# Fitting a nanobody to a phage connector protein

This site posed a mixed chemical problem. Its helices interspersed greasy and aromatic side chains with polar ones, while a short strand alongside offered backbone hydrogen bonds between side chains of opposite charge. A binder had to cover the nonpolar patches without stranding polar groups. The target was a phage gp6-like head-tail connector protein from Ligilactobacillus agilis.

Target sequence: MVTVEDLKNSLRIDNVEDDKLIQTFINSAESYIKSAVGKQADSLENDDRYKVAVIFLAGMYYQKRAETEVKIPYQIRSIIGQLQAEYQ

Starting nanobody: QVQLQESGGGLEQPGGSLRLSCATSGVLSSLVNVGWYRQAPGKQRELVATFYSDGTTIYADFVEGRFTISRDNAKNTVYLQMNGLRPEDTAVYYCHAMKPNPAEFRVRFYWGQGTQVTVSS

This is the structural model for those sequences.
């Protein structure tokens, strides 16, 4: 499970002011990846590739929150593809 | 494209109430992280309240139980009921939403133009 602390460590955030906001972006990243992977998404929670993808995507949401879009990078798309193949 | 239009702001006395509305031009159920932010002069935009993707709600700590977010999917509208207003709640309130597009490998962010809430001292 990805926590607010996991994301803050990844982004080197050392305060609590955005904790609720960070939590919403973690939730949105999890929802996006689970939807993209499909049927067996609930079994993903302890897969390290899933956790890495969630942290990366939520971090992008946070860093780019004032922009109009986030494009999913190839590295995350590759992880999603691996998970789709293994969690059918 | 999704357009967000806020309404319901205005001038209020301390302890008073306002209800903000955010009309969406798209299907509300296709949007995620639908919610409200605010920005006071000279400050950064901050979260007020939002829905998680599973429909549960999250509120900033400063809300302290005074505000309630809700939605009406049939009307494609999100609401913020603001009770117990304080002068420090004075800000422009913005509606915000995210729309995933997995086929294009992107997520789009939408902001309304904002509605002013002013609480007199």
């Amino acid at each position: 499970m990805v926590t607010v602390e996991d994301l803050k460590n990844s982004l080197r955030i050392d305060n609590v002011e955005d904790d609720k906001l960070i939590q919403t972006f973690i939730n949105s990243a999890e929802s996006y990846i689970k939807s993209a992977v499909g049927k067996q998404a609930d079994s993903l929670e302890n897969d390290d590739r899933y956790k890495v993808a969630v942290i990366f995507l939520a971090g992008m949401y946070y860093q780019k929150r004032a922009e109009t879009e986030v494009k999913i990078p190839y590295q995350i798309r590759s992880i999603i593809g691996q998970l789709q193949a293994e969690y059918q | 494209q999704v357009q967000l239009q806020e309404s319901g702001g205005g001038l209020e006395q301390p302890g008073g109430s306002l209800r903000l509305s955010c009309a969406t031009s798209g299907v509300l159920s296709s949007l995620v992280n639908v919610g409200w932010y605010r920005q006071a002069p000279g400050k950064q935009r901050e979260l007020v309240a939002t829905f998680y993707s599973d429909g549960t709600t999250i509120y900033a700590d400063f809300v302290e139980g005074r505000f309630t977010i809700s939605r009406d999917n049939a009307k494609n509208t999100v609401y913020l009921q603001m009770n117990g207003l304080r002068p420090e709640d004075t800000a422009v309130y913005y509606c915000h939403a995210m729309k995933p597009n997995p086929a294009e490998f992107r997520v789009r962010f939408y902001w309304g133009q904002g509605t002013q809430v002013t609480v007199s001292s």

However plausible, the structures and binding effects described here were computed, not measured. Numbering runs sequentially along each chain and follows no antibody scheme.

In the starting model, the nanobody's framework and CDR2 lay against the target helix running through K20 to S28, while CDR3 paired with the target backbone from T68 to I72. Each variant was built on the current lead, initially this starting design, and its changes were carried forward only if predicted binding improved.

## 1. V107W/R108T

Against the target, V107W/R108T in CDR3 made for a far worse predicted binder. The binder's V107 had rested against target Y32 and Y61 and bonded to the V70 backbone, while its R108 formed a salt bridge with target E69. The variant could not be placed reliably. Tryptophan may have been too bulky, though the shortened side chain at 108 could also have contributed.

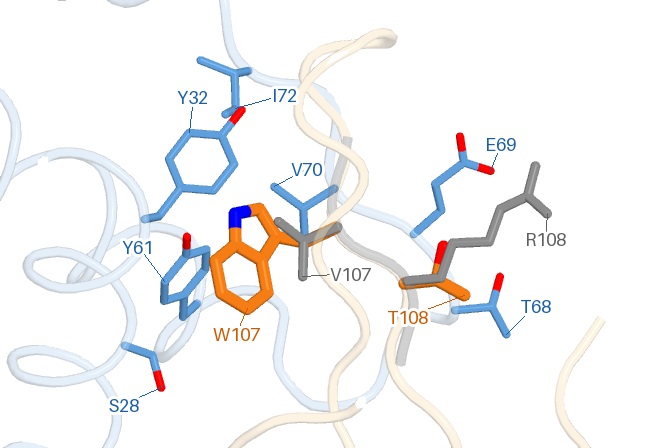
V107W/R108T near target Y32, Y61, E69 and V70, with old side chains gray, new ones orange and target residues blue. Each close-up shows one of several predicted models, with close polar atoms joined by dashes; a bond that most other predictions lack is treated as absent in the text.

## 2. I58G/M98F

Here I58G/M98F sharply lowered predicted binding. I58 in CDR2 had touched target K20 and T24, and M98 in CDR3 had lain against target F25 and Y61. No trustworthy binding geometry emerged. Glycine removed nonpolar surface and phenylalanine replaced a flexible chain with a rigid ring, so either could have spoiled the fit.

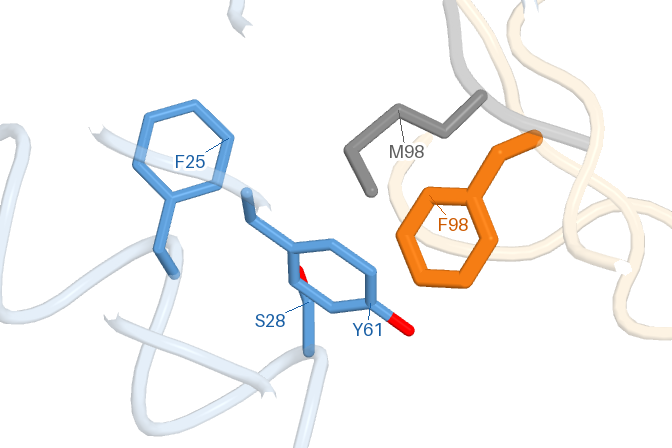
M98F beside target F25, S28 and Y61.

## 3. Y59W/R108Y

On a quick pass, Y59W/R108Y seemed binding-neutral in the model, and the current lead stayed. In CDR2, W59 kept the hydrogen bond to target K20, which came from its backbone. In CDR3, Y108 lay against target E69 in place of the salt bridge, and the binder's R106 also settled against E69. This packing may have offset the lost charge pair.

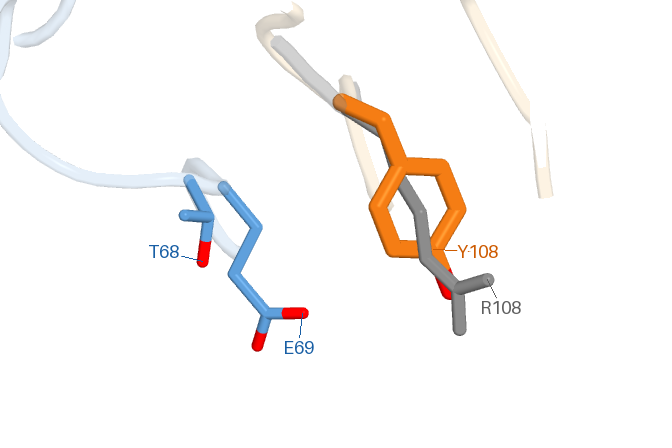
R108Y beside target T68 and E69.

## 4. R106K/V107L

The CDR3 pair R106K/V107L made for a much poorer predicted binder. The binder's R106 had bridged to target E69 while lying near the like-charged K71. Both changes looked conservative, yet the complex could not be modelled with confidence. Leucine branches farther from the backbone than valine and may have fitted badly beside target Y32 and Y61, although lysine's role was not isolated.

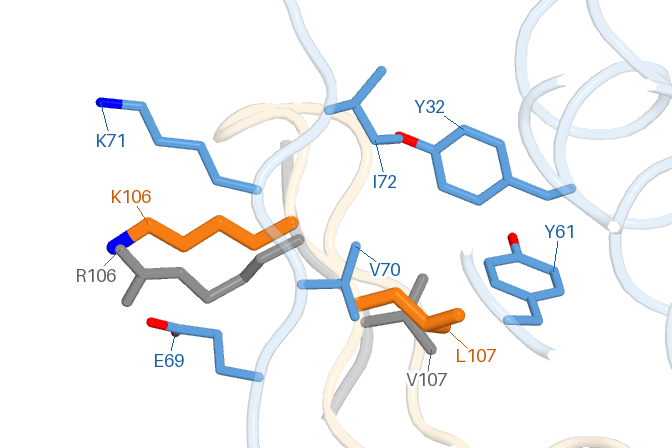
R106K/V107L among target Y32, Y61, E69 and K71.

## 5. Y52F/I58V

Here Y52F/I58V in CDR2 kept predicted binding about steady, and neither change was retained. F52 still covered target T24 and N27 but no longer reached Q23, and V58 kept its contacts with target K20 and T24. The binder's Y59 lost its backbone bond to target K20, while its M98 gained contact with target S28. These small trims apparently preserved enough of the surface.

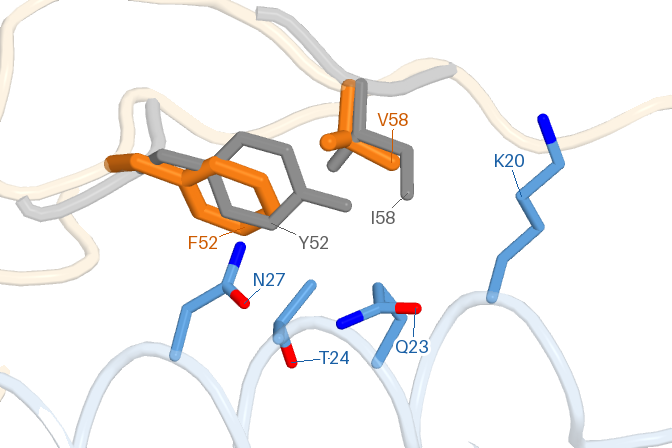
Y52F/I58V along target K20, Q23, T24 and N27.

## 6. F105D/V107T

F105D/V107T in CDR3 seemed to help predicted binding greatly, and this variant became the current lead. D105 gave up phenylalanine's packing on target I72 but formed a salt bridge with target R77. T107, similar in shape to valine, lost contact with target Y32 but added a hydrogen bond to Y61. Both kept their backbone bonds to the target, and the binder's V32, L47 and M98 gained contacts along the helix. Either new polar pairing could have contributed.

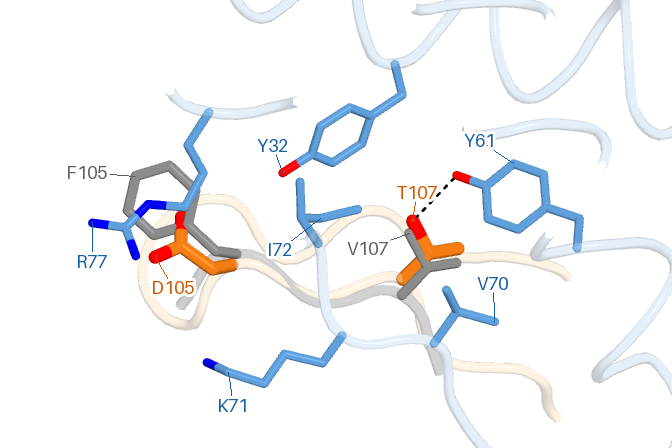
F105D/V107T near target Y61, V70, I72 and R77.

## 7. D105G/R106V

Against the target, D105G/R106V in CDR3 made for a worse predicted binder. G105 kept only the backbone bond to target I72, and V106 touched only target K71. The salt bridges to target R77 and E69 disappeared, and the binder's V32, L47 and Y52 lost contacts on the helix. The two changes could not be judged separately.

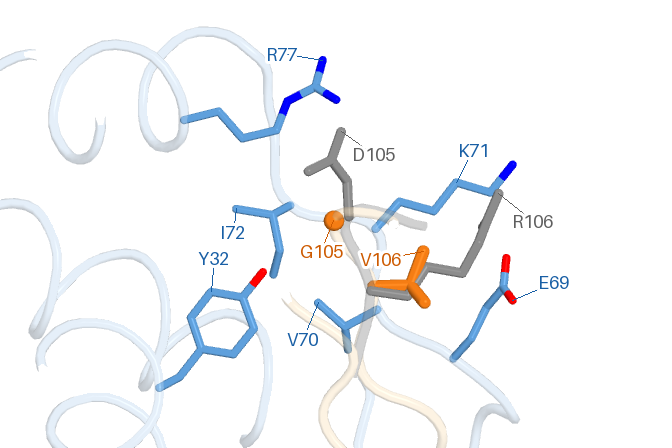
D105G/R106V near target E69, K71, I72 and R77.

## 8. D105E/F109L

Here D105E/F109L in CDR3 lowered predicted binding. E105 preserved aspartate's contacts, including the bridge to target R77. L109 kept the backbone bond to target T68 and touched E69, but lost the phenyl ring's contacts with target Y61, R65 and V70. Leucine probably covered this patch less well, though glutamate was not ruled out.

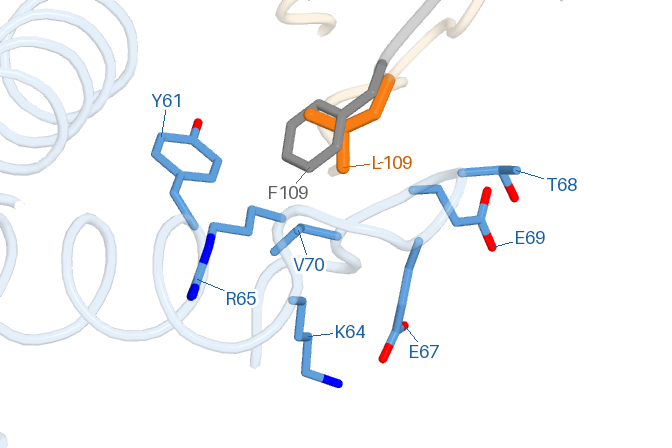
F109L beside target Y61, R65, T68 and V70.

## 9. D105F/R106I

A quick look at D105F/R106I in CDR3 suggested that it hurt predicted binding. F105 regained its packing on target I72, and I106 lay against target E69 and K71. Neither could form a salt bridge, and the added nonpolar surface apparently did not compensate in this setting.

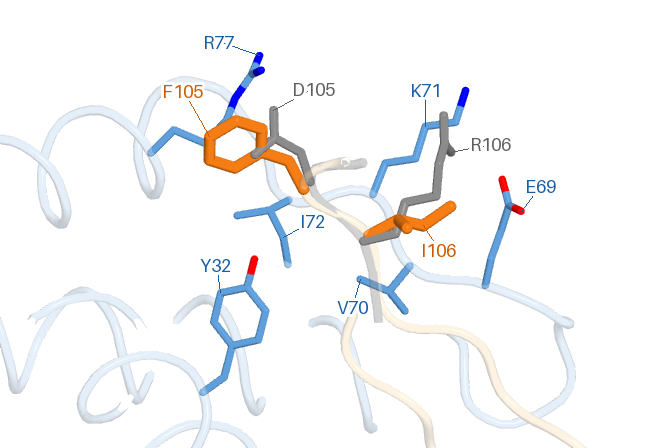
D105F/R106I near target E69, K71, I72 and R77.

## 10. R106K/T107P

R106K/T107P in CDR3 made for a far worse predicted binder, with no dependable pose. Proline lacks both the hydroxyl that had bonded to target Y61 and the backbone NH used in strand pairing, so it may have broken the link to target V70. Lysine, replacing the arginine beside target E69, again could not be assessed alone.

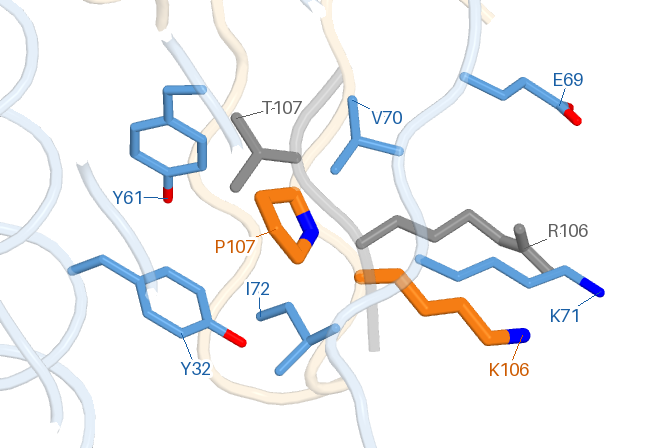
R106K/T107P near target Y61, E69, V70 and K71.

## 11. N33D/R108S

Here N33D/R108S lowered predicted binding steeply. In CDR1, D33 kept asparagine's hydrogen bond to target S28 but placed a charge at the interface. In CDR3, S108 only grazed target T68 and E69. Unlike arginine or tyrosine, serine was probably too short to engage E69, although the new aspartate may also have been costly.

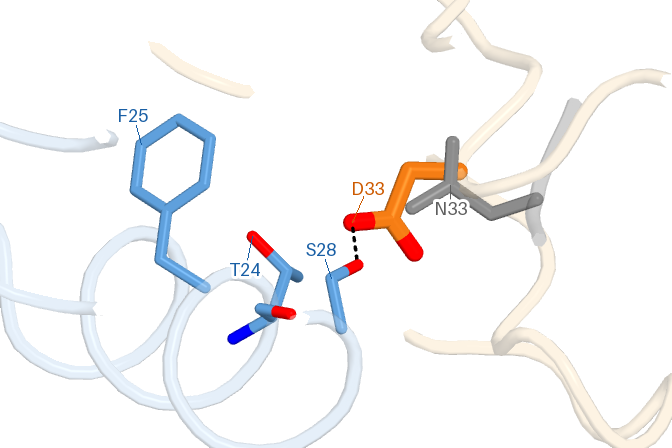
N33D beside target T24, F25 and S28.

## 12. D105E/R106Y

In the model, D105E/R106Y in CDR3 seemed to hurt binding badly. E105 kept the bridge to target R77 and added contact with I72. Y106 lost the bridge to target E69 and merely brushed the strand and target Y32. The ring probably sat poorly there, though glutamate had now appeared in two weaker variants.

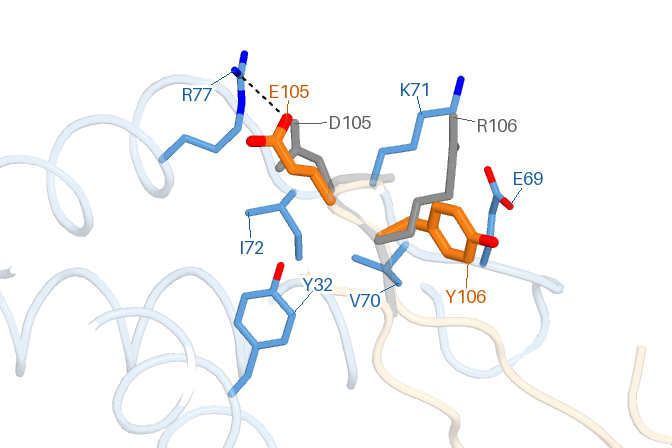
D105E/R106Y near target Y32, E69, K71 and R77.

## 13. T50R/T107L

Against the target, T50R/T107L made for a much worse predicted binder, and no reliable complex was obtained. In CDR2, a long, charged arginine replaced a small residue that had rested on target T24. In CDR3, leucine removed the hydroxyl that bonded to target Y61. Crowding at either position was plausible, and leucine at 107 had accompanied such an outcome before.

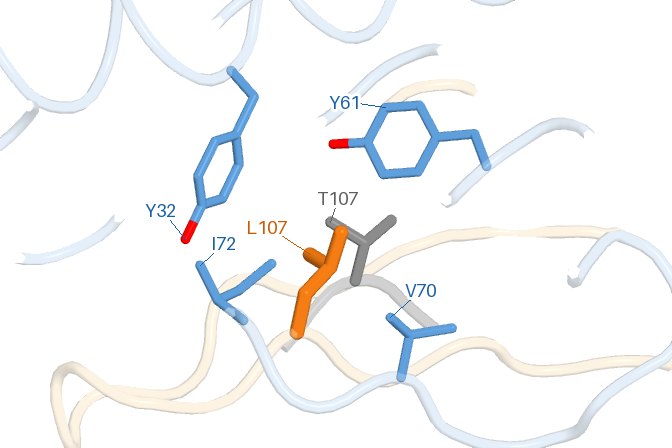
T107L near target Y32, Y61, V70 and I72.

## 14. Y52F/F109G

Here Y52F/F109G lowered predicted binding. In CDR2, F52 kept its packing but lost the hydrogen bond that tyrosine made to the target T24 backbone in the current lead. In CDR3, G109 retained its backbone bond to target T68 but left Y61, R65 and V70 without the ring. Since Y52F had been tolerated earlier, glycine was the likelier cause.

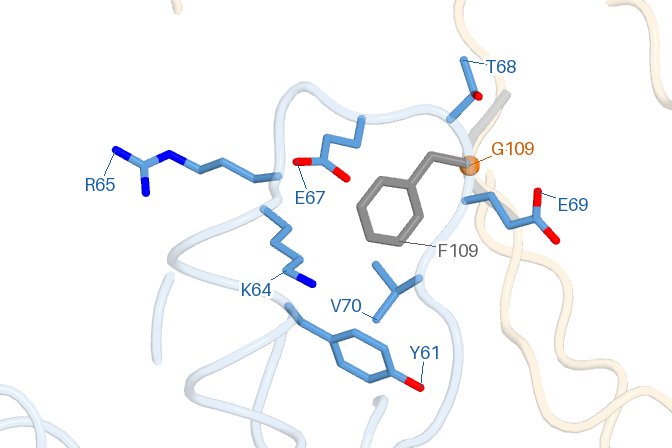
F109G beside target Y61, R65, T68 and V70.

## 15. Y52H/D105P

On a quick pass, Y52H/D105P seemed to hurt predicted binding. In CDR2, H52 exchanged the bond to the target T24 backbone for one to N27. In CDR3, P105 kept the backbone bond to target I72 and touched I72 and R77, but had no salt bridge. The contacts did not reveal which change mattered.

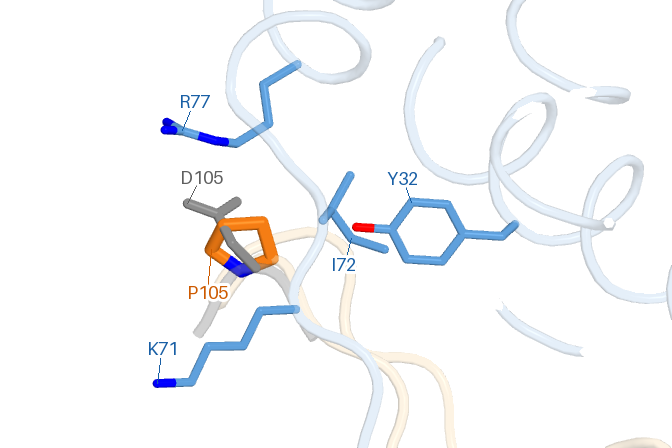
D105P beside target K71, I72 and R77.

## 16. Y52F/D105G

Y52F/D105G made for a better predicted binder and became the current lead. In CDR2, F52 stayed against target T24 and N27 without its hydrogen bond. In CDR3, G105 kept the backbone bond to target I72 and gave up R77 entirely. Because contacts were only lost, they did not explain the gain, but the R77 salt bridge was evidently dispensable.

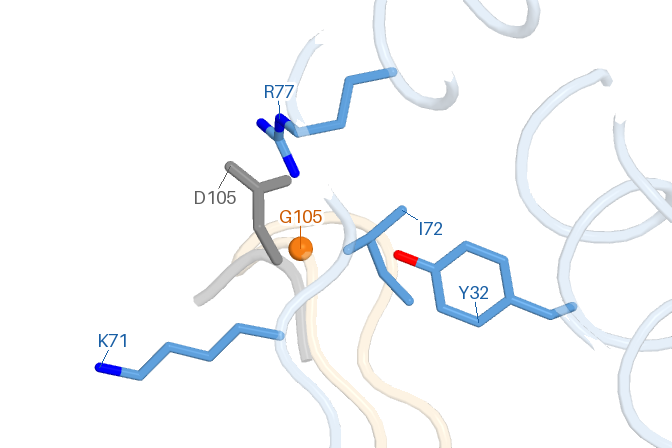
D105G near target K71, I72 and R77.

## 17. N33P/R106V

Here N33P/R106V raised predicted binding, and both changes were carried forward. In CDR1, P33 lost asparagine's bond to target S28 and scarcely met the helix, but the binder's neighboring V32 now bonded to S28 through its backbone. In CDR3, V106 lay against target E69 and K71, giving up a salt bridge but also removing a positive charge beside K71.

Proline may have helped shape CDR1. D105G/R106V had fared worse without F52 and P33, so the value of these changes apparently depended on their context.

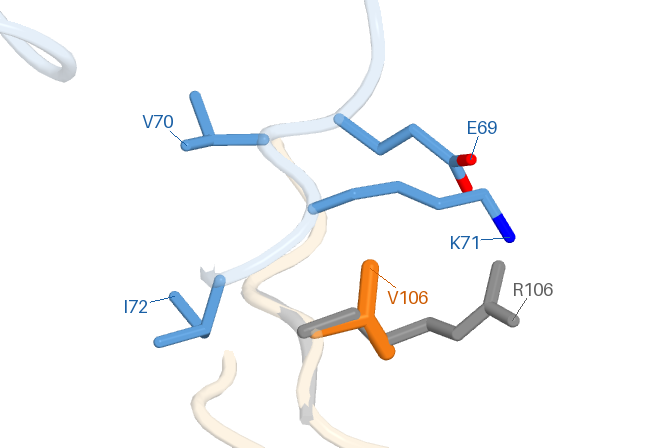
R106V beside target E69, V70, K71 and I72.

## 18. V32Y/P100T

In the model, V32Y/P100T seemed to hurt binding, and the current lead stayed. In CDR1, the new tyrosine made no consistent target contact, and the backbone bond to target S28 was lost. In CDR3, T100 still touched target Y32 but lacked proline's rigidity. Either change may have disturbed its loop.

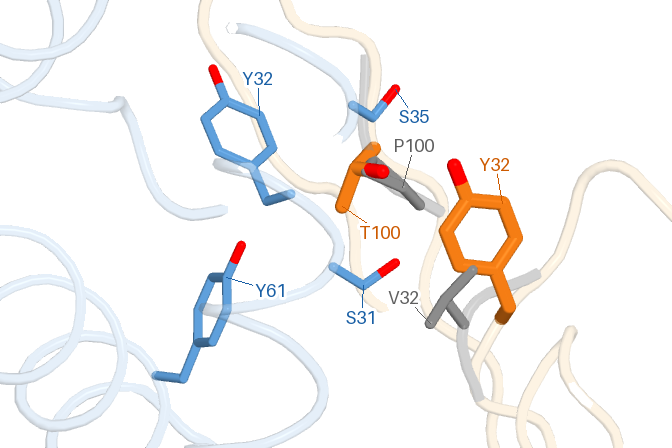
V32Y/P100T near target S31, Y32, S35 and Y61.

## The resulting design

Variant 17 was the best overall, with a confidently modelled interface and far better predicted binding than the start. It carried N33P, Y52F, F105G, R106V and V107T.

Final nanobody: QVQLQESGGGLEQPGGSLRLSCATSGVLSSLVPVGWYRQAPGKQRELVATFFSDGTTIYADFVEGRFTISRDNAKNTVYLQMNGLRPEDTAVYYCHAMKPNPAEGVTRFYWGQGTQVTVSS

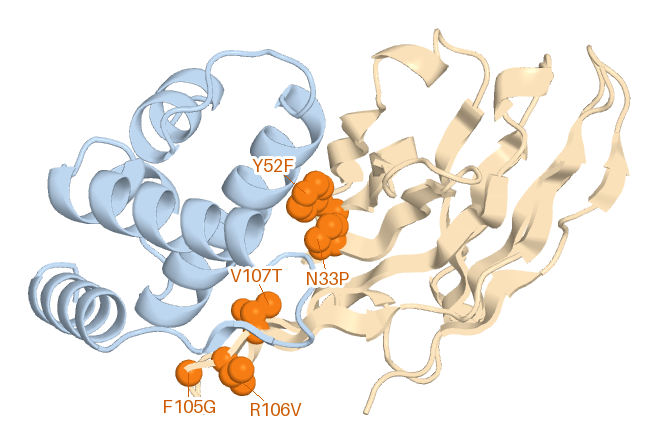
The final complex, with the target pale blue, the binder pale orange and side chains that differ from the start as orange spheres.

## What this target wants

The predictions favored a CDR3 whose backbone paired with target I72, V70 and T68 through binder positions 105, 107 and 109. Position 107 suited a small residue branched close to the backbone, with threonine also able to bond to target Y61. Position 109 suited phenylalanine, and 108 a side chain long enough to reach target E69. Charge was optional at 105 and 106, where glycine and valine served alongside F52 and P33.

On the helices, the favored design placed binder M98 against target F25 and Y61, and P100 and P102 against target Y32. Binder Y37, L47, T50, F52 and I58 covered the target from K20 to N27, supported by a salt bridge from binder D61 to target K20 and a backbone bond from binder V32 to target S28.

The predictions argued against tryptophan, leucine or proline at binder position 107, short side chains at 108, and loss of the ring at 109. Every change came paired with another, so these preferences remain inferences.